The target is a bacterial DUF4250 domain-containing protein, with this sequence: MAFENLSKMDPYILLSMVNMKLRDFDDHDLDSFCATYEINREELEKKLKDAGFEYDPETNQFKYNSL

The starting binder is a nanobody, numbered sequentially along its chain: DVQLVESGGGLVQAGGSLRVSCAASGRTSSIYYMGWFRQAPGKEREFVAAILNPNGPTYYADSVKGRFTISRDSAKNTVYLQMNSLKPEDTAVYYCAALAPLRLSDYRPKNVILYWGQGTQVTVSS

Folding the sequences together gives this model.
């Protein structure tokens, strides 16, 4: 799957893929998503947070965390 | 908003080539990237290729790297996907996508969403 090397992925492309998958599978929370795609949750969250996005469990999406 | 219109899909023999295109209109100056996803019957939509605004870089799924090339004509807000050495497993609906801010009426920073075209069918016969 395309998630094997998070460190090399562009953060906006990664964000797009993750949010698409989370939306397509309404019954998947972030933990279930990470388990399904064999992703380290901490690594994913750090990568996206460095780009300004944090996971919002109410919408099951990574959202821009503005200033 | 951003509107995306794909064209160029069709039937092609294995080993052949096909070029699909996607024209963007609307609020195109805020697009972070344009790219292509595809969905085969009974499978999840998967990433194929992307080109970041304004002039790259480009990114490819491993399954298409070396066979597909994404490019852009910035004067026309149009991206192209040149697909060479096509295989039956490349058969899918190809969707153009653009990552851009969701338009908001207030002062808060905007989230980004994927805007999608309606898709164009590519069928590769053996």
């Amino acid at each position: 799957m395309a998630f094997e090397n998070l460190s090399k992925m562009d953060p906006y492309i990664l964000l797009s893929m993750v949010n698409m998958k989370l939306r397509d599978f309404d019954d998947h929370d972030l933990d279930s998503f990470c388990a399904t795609y064999e992703i380290n949750r901490e690594e994913l969250e750090k990568k996206l947070k460095d780009a300004g996005f944090e996971y919002d469990p109410e919408t099951n999406q990574f959202k821009y965390n503005s200033l | 908003d951003v509107q995306l219109v794909e064209s160029g899909g069709g039937l092609v023999q294995a080993g052949g080539s096909l070029r699909v295109s996607c024209a963007a209109s609307g609020r195109t100056s805020s697009i972070y990237y344009m790219g292509w996803f595809r969905q085969a019957p009974g499978k999840e939509r998967e990433f194929v290729a992307a080109i970041l605004n304004p002039n790259g870089p480009t990114y490819y799924a491993d399954s298409v790297k070396g066979r597909f090339t994404i490019s852009r004509d910035s004067a026309k807000n149009t991206v192209y996907l040149q697909m060479n050495s096509l295989k039956p497993e490349d058969t899918a609906v190809y969707y153009c996508a653009a990552l851009a801010p969701l338009r908001l009426s207030d002062y808060r920073p905007k989230n980004v969403i994927l805007y999608w075209g309606q898709g164009t069918q590519v069928t590769v016969s053996s």

All the structures and binding effects we discuss are computed, not measured.

## Candidate 1: P101I

We begin in the binder's CDR3, where Pro101 has no steady contact with the target. With P101I, predicted affinity increases, and we carry the mutation forward.

Ile101 packs against Tyr12 on a target helix, probably because its branched, nonpolar side chain reaches a ring that proline could not. Elsewhere, binder Lys110 meets target Tyr64, while binder Leu114 eases away from target Ser16.

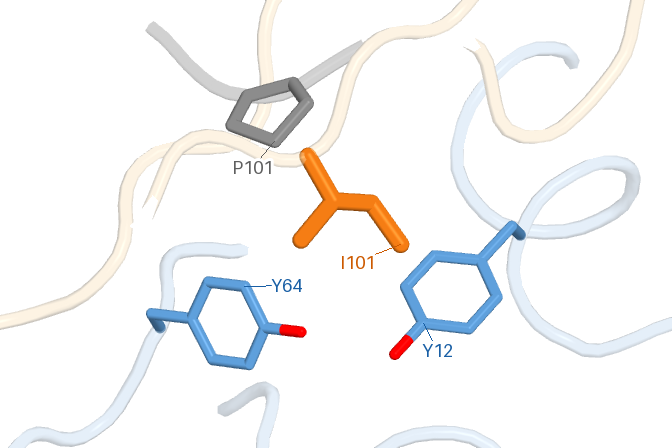
P101I near target Tyr12 and Tyr64, with the old binder laid onto the new pose, the old side chain gray, the new one orange and target residues blue. Dashes in these pictures mark polar contacts in a single prediction; the text counts only contacts that most of the models share.

## Candidate 2: R103W

Arg103, also in CDR3, makes no lasting contact either. R103W is predicted to be harmless but no real help, so we leave it aside.

The tryptophan finds no steady partner, which may explain why its large ring adds nothing here. Binder Pro109 also loses touch with target Ser66.

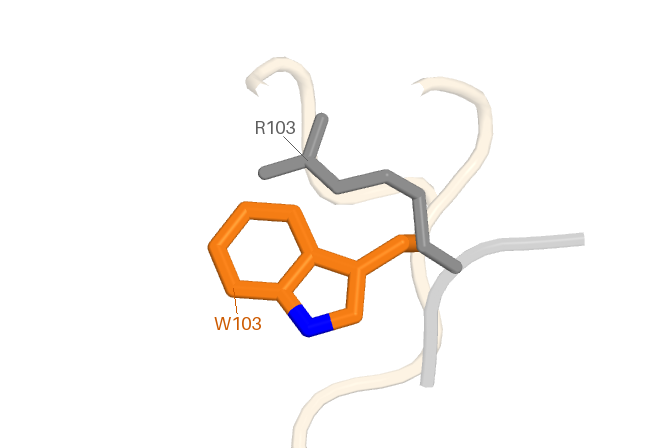
R103W, with no target residue close enough to be drawn.

## Candidate 3: Y33P, L52Y, L114N

The binder's Tyr33, in CDR1, packs against target Ile13 and Ser16 and hydrogen-bonds to that serine. Leu52 in CDR2 rests on target Asp10, and Leu114 in CDR3 grazes Ser16. Mutating all three gives a far poorer predicted binder.

No reliable pose emerges. Proline cannot supply Tyr33's hydrogen bond, and tyrosine may crowd position 52, but we cannot separate these effects.

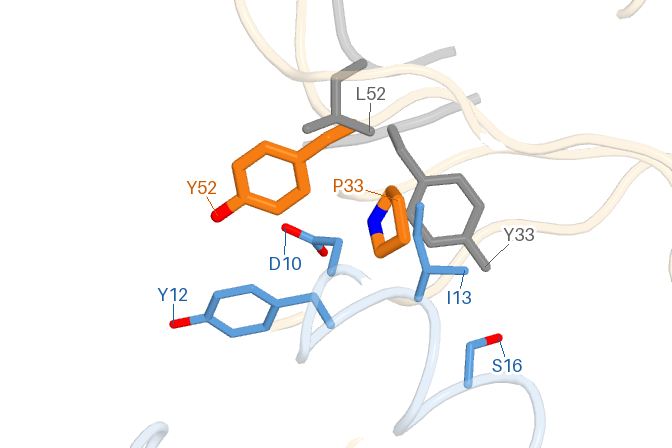
Y33P and L52Y, with target Asp10, Tyr12, Ile13 and Ser16.

## Candidate 4: Y33Q, L52Y, P109T, K110Y

Here we again replace Tyr33 and Leu52, which face target Ile13, Ser16 and Asp10. In CDR3 we also replace Pro109, which touches target Ser66, and Lys110, which lies against target Tyr64. Predicted affinity falls sharply.

The binder's placement is uncertain. Glutamine can hydrogen-bond but lacks tyrosine's broad packing surface, one possible cause among several.

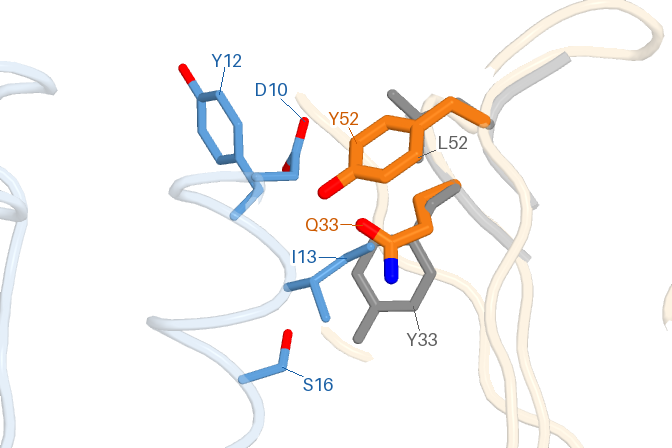
Y33Q and L52Y laid onto the earlier design's pose, with target Asp10, Tyr12, Ile13 and Ser16.

## Candidate 5: Y32G, Y33I, L99H, L114P

In CDR1, Tyr32 hydrogen-bonds to target Asp10 and packs against it and Tyr12, while Tyr33 holds Ile13 and Ser16. In CDR3, Leu99 touches target Tyr12 and Leu114 brushes Ser16. This candidate underperforms badly in silico.

We have no trustworthy pose to inspect. Removing both tyrosines plausibly costs packing and hydrogen bonds together, though the CDR3 mutations may contribute.

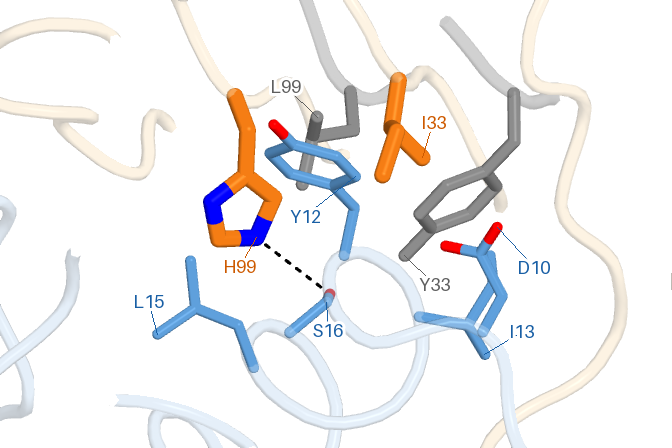
Y33I and L99H, with target Asp10, Tyr12, Ile13, Leu15 and Ser16.

## Candidate 6: L99R

Now we change only the binder's Leu99, which packs against target Tyr12. L99R is predicted to be very harmful.

This mutation alone leaves the complex without a convincing pose. The likely trouble is that arginine brings a long, charged side chain to a spot that favors nonpolar packing.

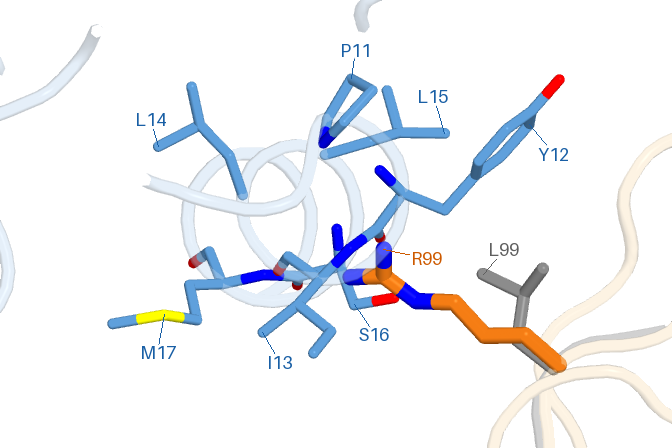
L99R laid onto the earlier design's pose, with the target stretch from Pro11 to Met17.

## Candidate 7: K110L

The binder's Lys110 lies against Tyr64 on a target strand. With K110L, predicted affinity is essentially unchanged, and we keep the lysine for now.

Leucine packs against the same ring, and binder Leu114 regains target Ser16. The contact at 110 seems to need only a hydrocarbon surface, which both side chains offer.

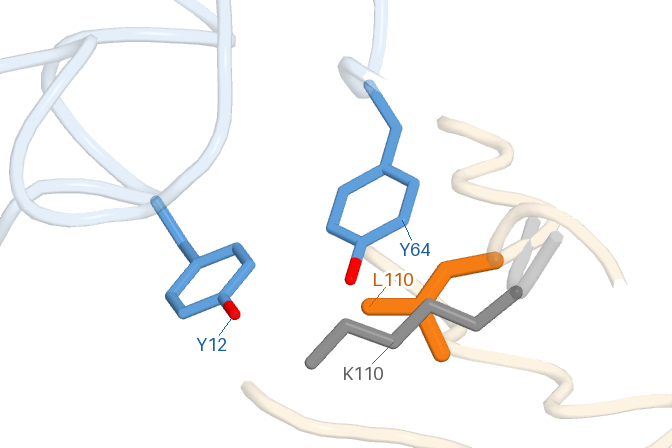
K110L, with target Tyr12 and Tyr64.

## Candidate 8: L99F, Y107G, K110P

These mutations all lie in CDR3, where Leu99 touches target Tyr12, Tyr107 has no steady partner, and Lys110 touches target Tyr64. The candidate outperforms the best design so far in silico and takes its place.

Phe99 keeps Tyr12 and also reaches target Leu15, Pro110 keeps Tyr64, and Gly107 stays clear of the target. The larger nonpolar surface at 99 is an appealing explanation, but glycine and proline could also help by reshaping the loop.

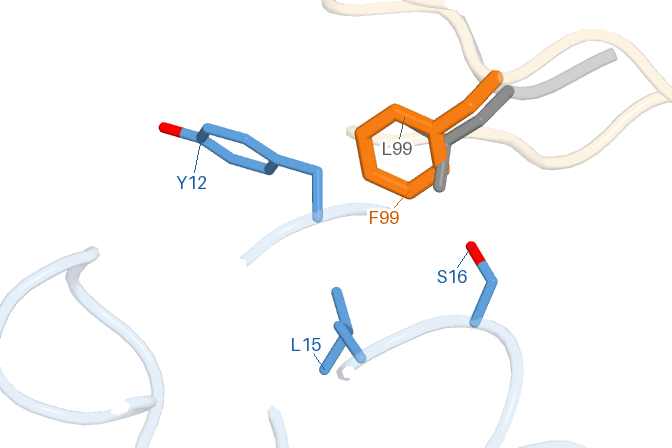
L99F, with target Tyr12, Leu15 and Ser16.

## Candidate 9: Y32S, Y33L, L52I, Y59R

The binder's Tyr32 and Tyr33 hydrogen-bond to target Asp10 and Ser16, respectively. In CDR2, Leu52 packs against Asp10, and Tyr59 against both Asp10 and Ile13. When we replace all four, predicted affinity decreases steeply.

No dependable pose remains. Stripping so many aromatic rings from one patch may be the cause, but no single mutation can be blamed.

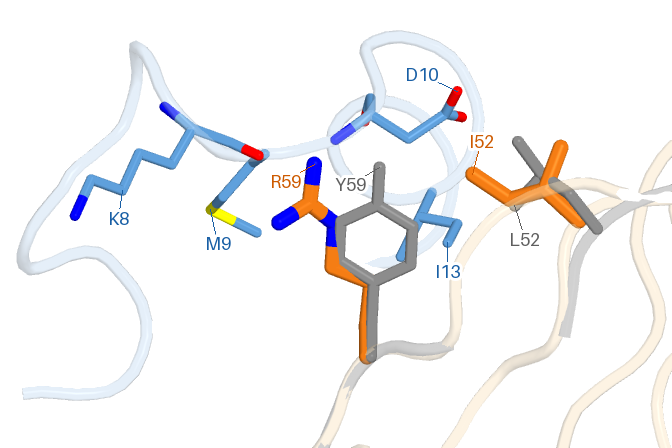
Y59R and L52I laid onto the earlier design's pose, with target Lys8, Met9, Asp10 and Ile13.

## Candidate 10: L52A

Next we shorten just the binder's Leu52, which rests on Asp10 in a target loop. The result is a much poorer predicted binder.

The pose becomes unreliable, a large effect for such a modest contact. Leucine's bulk may fill space beside the target or support neighboring binder side chains in a way that alanine cannot.

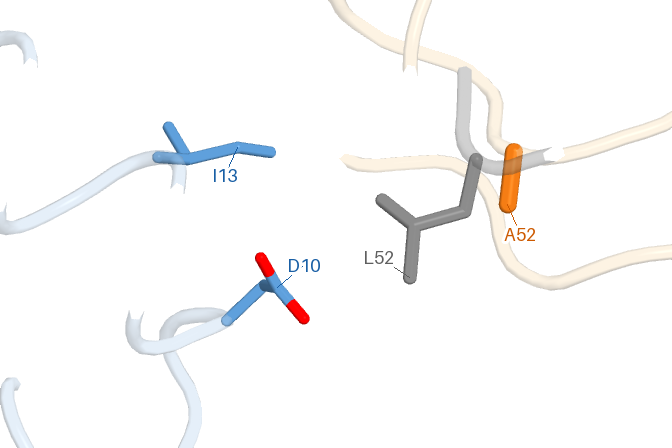
L52A, with target Asp10 and Ile13.

## Candidate 11: I101T

We return to the binder's Ile101, which packs against target Tyr12. With I101T, predicted affinity falls, so isoleucine stays.

Threonine is also branched, but it is smaller and more polar, and it makes no steady contact. Since proline missed the ring too, nonpolar reach appears to be what matters.

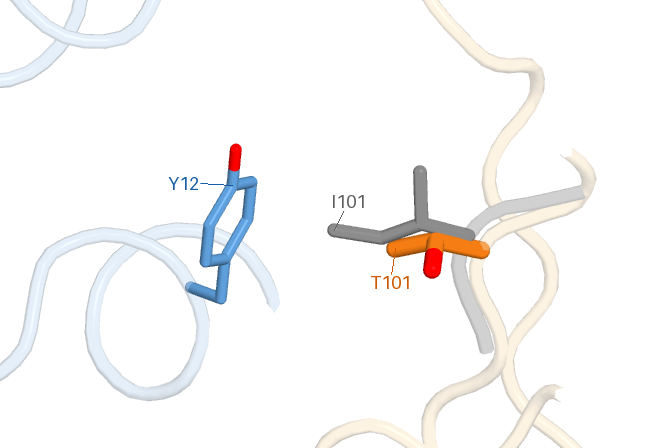
I101T, with target Tyr12.

## Candidate 12: Y59R, F99L, L114P

The binder's Tyr59 covers target Asp10 and Ile13, Phe99 covers Tyr12 and Leu15, and Leu114 just skims Ser16. Together, the three mutations are predicted to be harmful.

Arg59 keeps Ile13 but loses Asp10, despite their opposite charges. Leu99 no longer reaches Leu15, and Pro114 has no steady contact. Binder Glu44 gains packing against target Tyr37, but the losses seem to outweigh it.

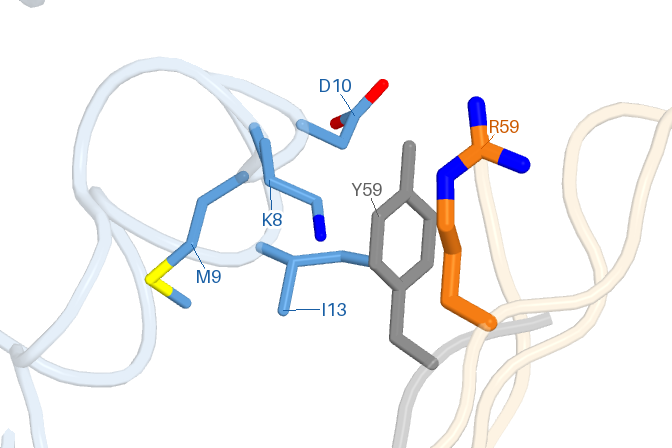
Y59R, with target Lys8, Met9, Asp10 and Ile13.

## Candidate 13: Y33W, F99W, I101E, V112G

The binder's Tyr33 engages target Ile13 and Ser16, Phe99 touches Tyr12 and Leu15, Ile101 touches Tyr12, and Val112 in CDR3 packs against target Phe53. In silico, this combination underperforms by a wide margin.

It yields no credible pose. The tryptophans may be too bulky, while glutamate and glycine give up nonpolar surface, and any of these could matter.

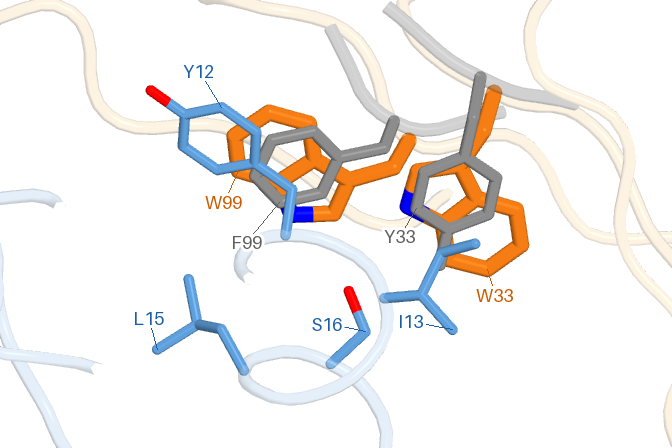
Y33W and F99W, with target Tyr12, Ile13, Leu15 and Ser16.

## Candidate 14: Y32W, Y33A, A50D, V112E

Along with the CDR1 tyrosines that hydrogen-bond to target Asp10 and Ser16, we replace Ala50 in CDR2, which touches target Ile13, and Val112, which touches target Phe53. Predicted affinity decreases greatly.

The binder cannot be placed with confidence. Putting acids against nonpolar residues is probably costly, although losing the tyrosines could be enough.

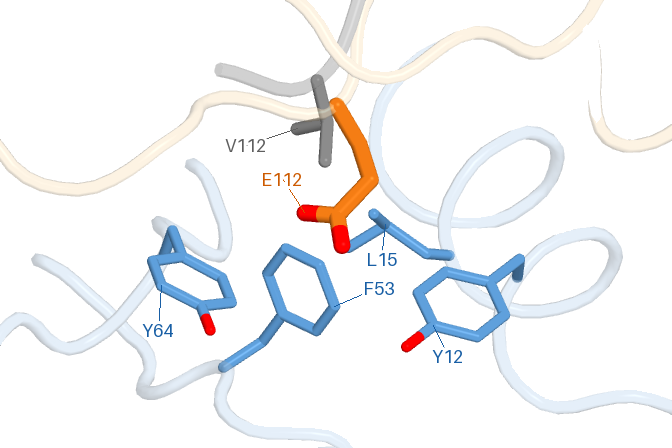
V112E laid onto the earlier design's pose, with target Tyr12, Leu15, Phe53 and Tyr64.

## Candidate 15: L52I, P57S, L102E, R103W

Of these binder residues, only Leu52 has a steady contact, with target Asp10. Pro57 in CDR2 and Leu102 and Arg103 in CDR3 have none. The candidate is a far better predicted binder, and we adopt all four mutations.

Ile52 now packs against target Ile13, a natural nonpolar partner, and Trp103 against target Tyr12 and Tyr64. Ser57 and Glu102 make no steady contact. Binder Tyr33 and Phe99 gain packing on target Ser16, while binder Arg45 loses target Met20.

Recall that R103W alone found no partner. The mutations made since may position the loop so that its ring can reach, though we cannot credit any one change. L52I, too, appeared earlier, in candidate 9, whose predicted loss may therefore owe more to the replaced tyrosines.

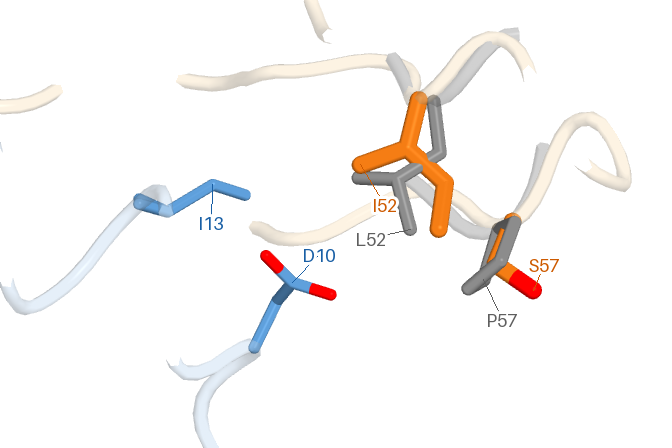
L52I and P57S, with target Asp10 and Ile13.

## Candidate 16: D106H, P109L, P110I

In CDR3, Asp106 has no steady contact, while Pro109 and Pro110 both pack against target Tyr64. With these mutations, predicted affinity falls, and we keep none of them.

Ile110 still meets Tyr64, but Leu109 only grazes it and Ser66, and His106 finds no partner. Binder Arg45 recovers target Met20, yet Trp103 loses Tyr64, and Phe99 and Leu114 both lose Ser16. These scattered losses suggest that the prolines help hold the loop in shape.

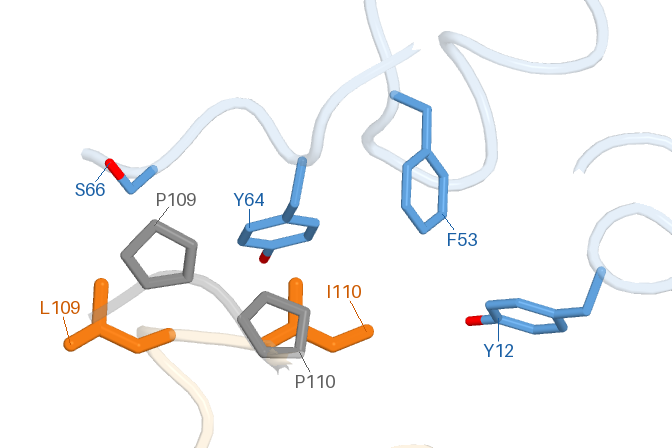
P109L and P110I, with target Tyr12, Phe53, Tyr64 and Ser66.

## The resulting design

The best design overall is candidate 15, which carries L52I, P57S, L99F, P101I, L102E, R103W, Y107G and K110P. It far outperforms the starting nanobody in silico, and its interface is predicted with confidence.

Here is its sequence: DVQLVESGGGLVQAGGSLRVSCAASGRTSSIYYMGWFRQAPGKEREFVAAIINPNGSTYYADSVKGRFTISRDSAKNTVYLQMNSLKPEDTAVYYCAAFAIEWLSDGRPPNVILYWGQGTQVTVSS

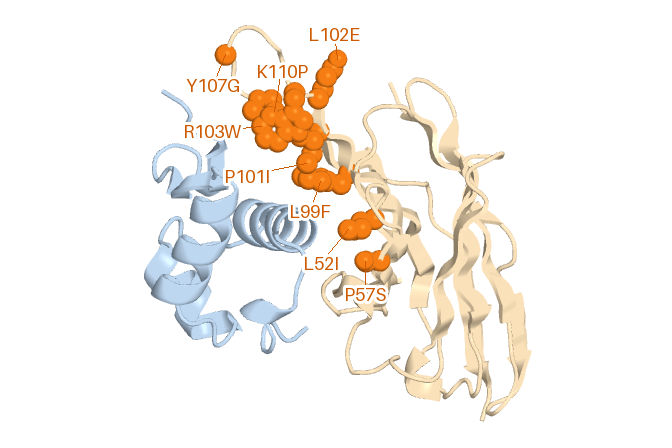
The whole final complex, with the target pale blue, the binder pale orange and the side chains that differ from the start as orange spheres.

## What this target wants

The predictions favor nonpolar and aromatic side chains around target Tyr12, supplied by the binder's Phe99, Ile101 and Trp103. Phe99 extends to target Leu15 and Ser16, and Trp103, in the right loop context, bridges to target Tyr64. Pro109 and Pro110 also cover Tyr64, though position 110 accepts other hydrocarbon surfaces.

Around target Asp10, Ile13 and Ser16, they favor binder Tyr32 and Tyr33 for packing and hydrogen bonds, Ala50, a leucine or isoleucine at 52, and Tyr59. Every candidate that replaces Tyr33 is a far poorer predicted binder, although that mutation never comes alone.

The binder's framework completes the modelled interface. Phe37, Phe47 and Trp116 cover the target's Ile13, Met17 and Met20 between them, and Glu44 forms a salt bridge with target Lys21. No candidate mutates these positions, so their importance is inferred from contacts alone.

The clearest things to avoid, according to the predictions, are arginine at binder position 99, alanine at 52 and threonine at 101. More tentatively, they argue against removing the CDR1 tyrosines or the CDR3 prolines, and against placing acids opposite the target's nonpolar side chains.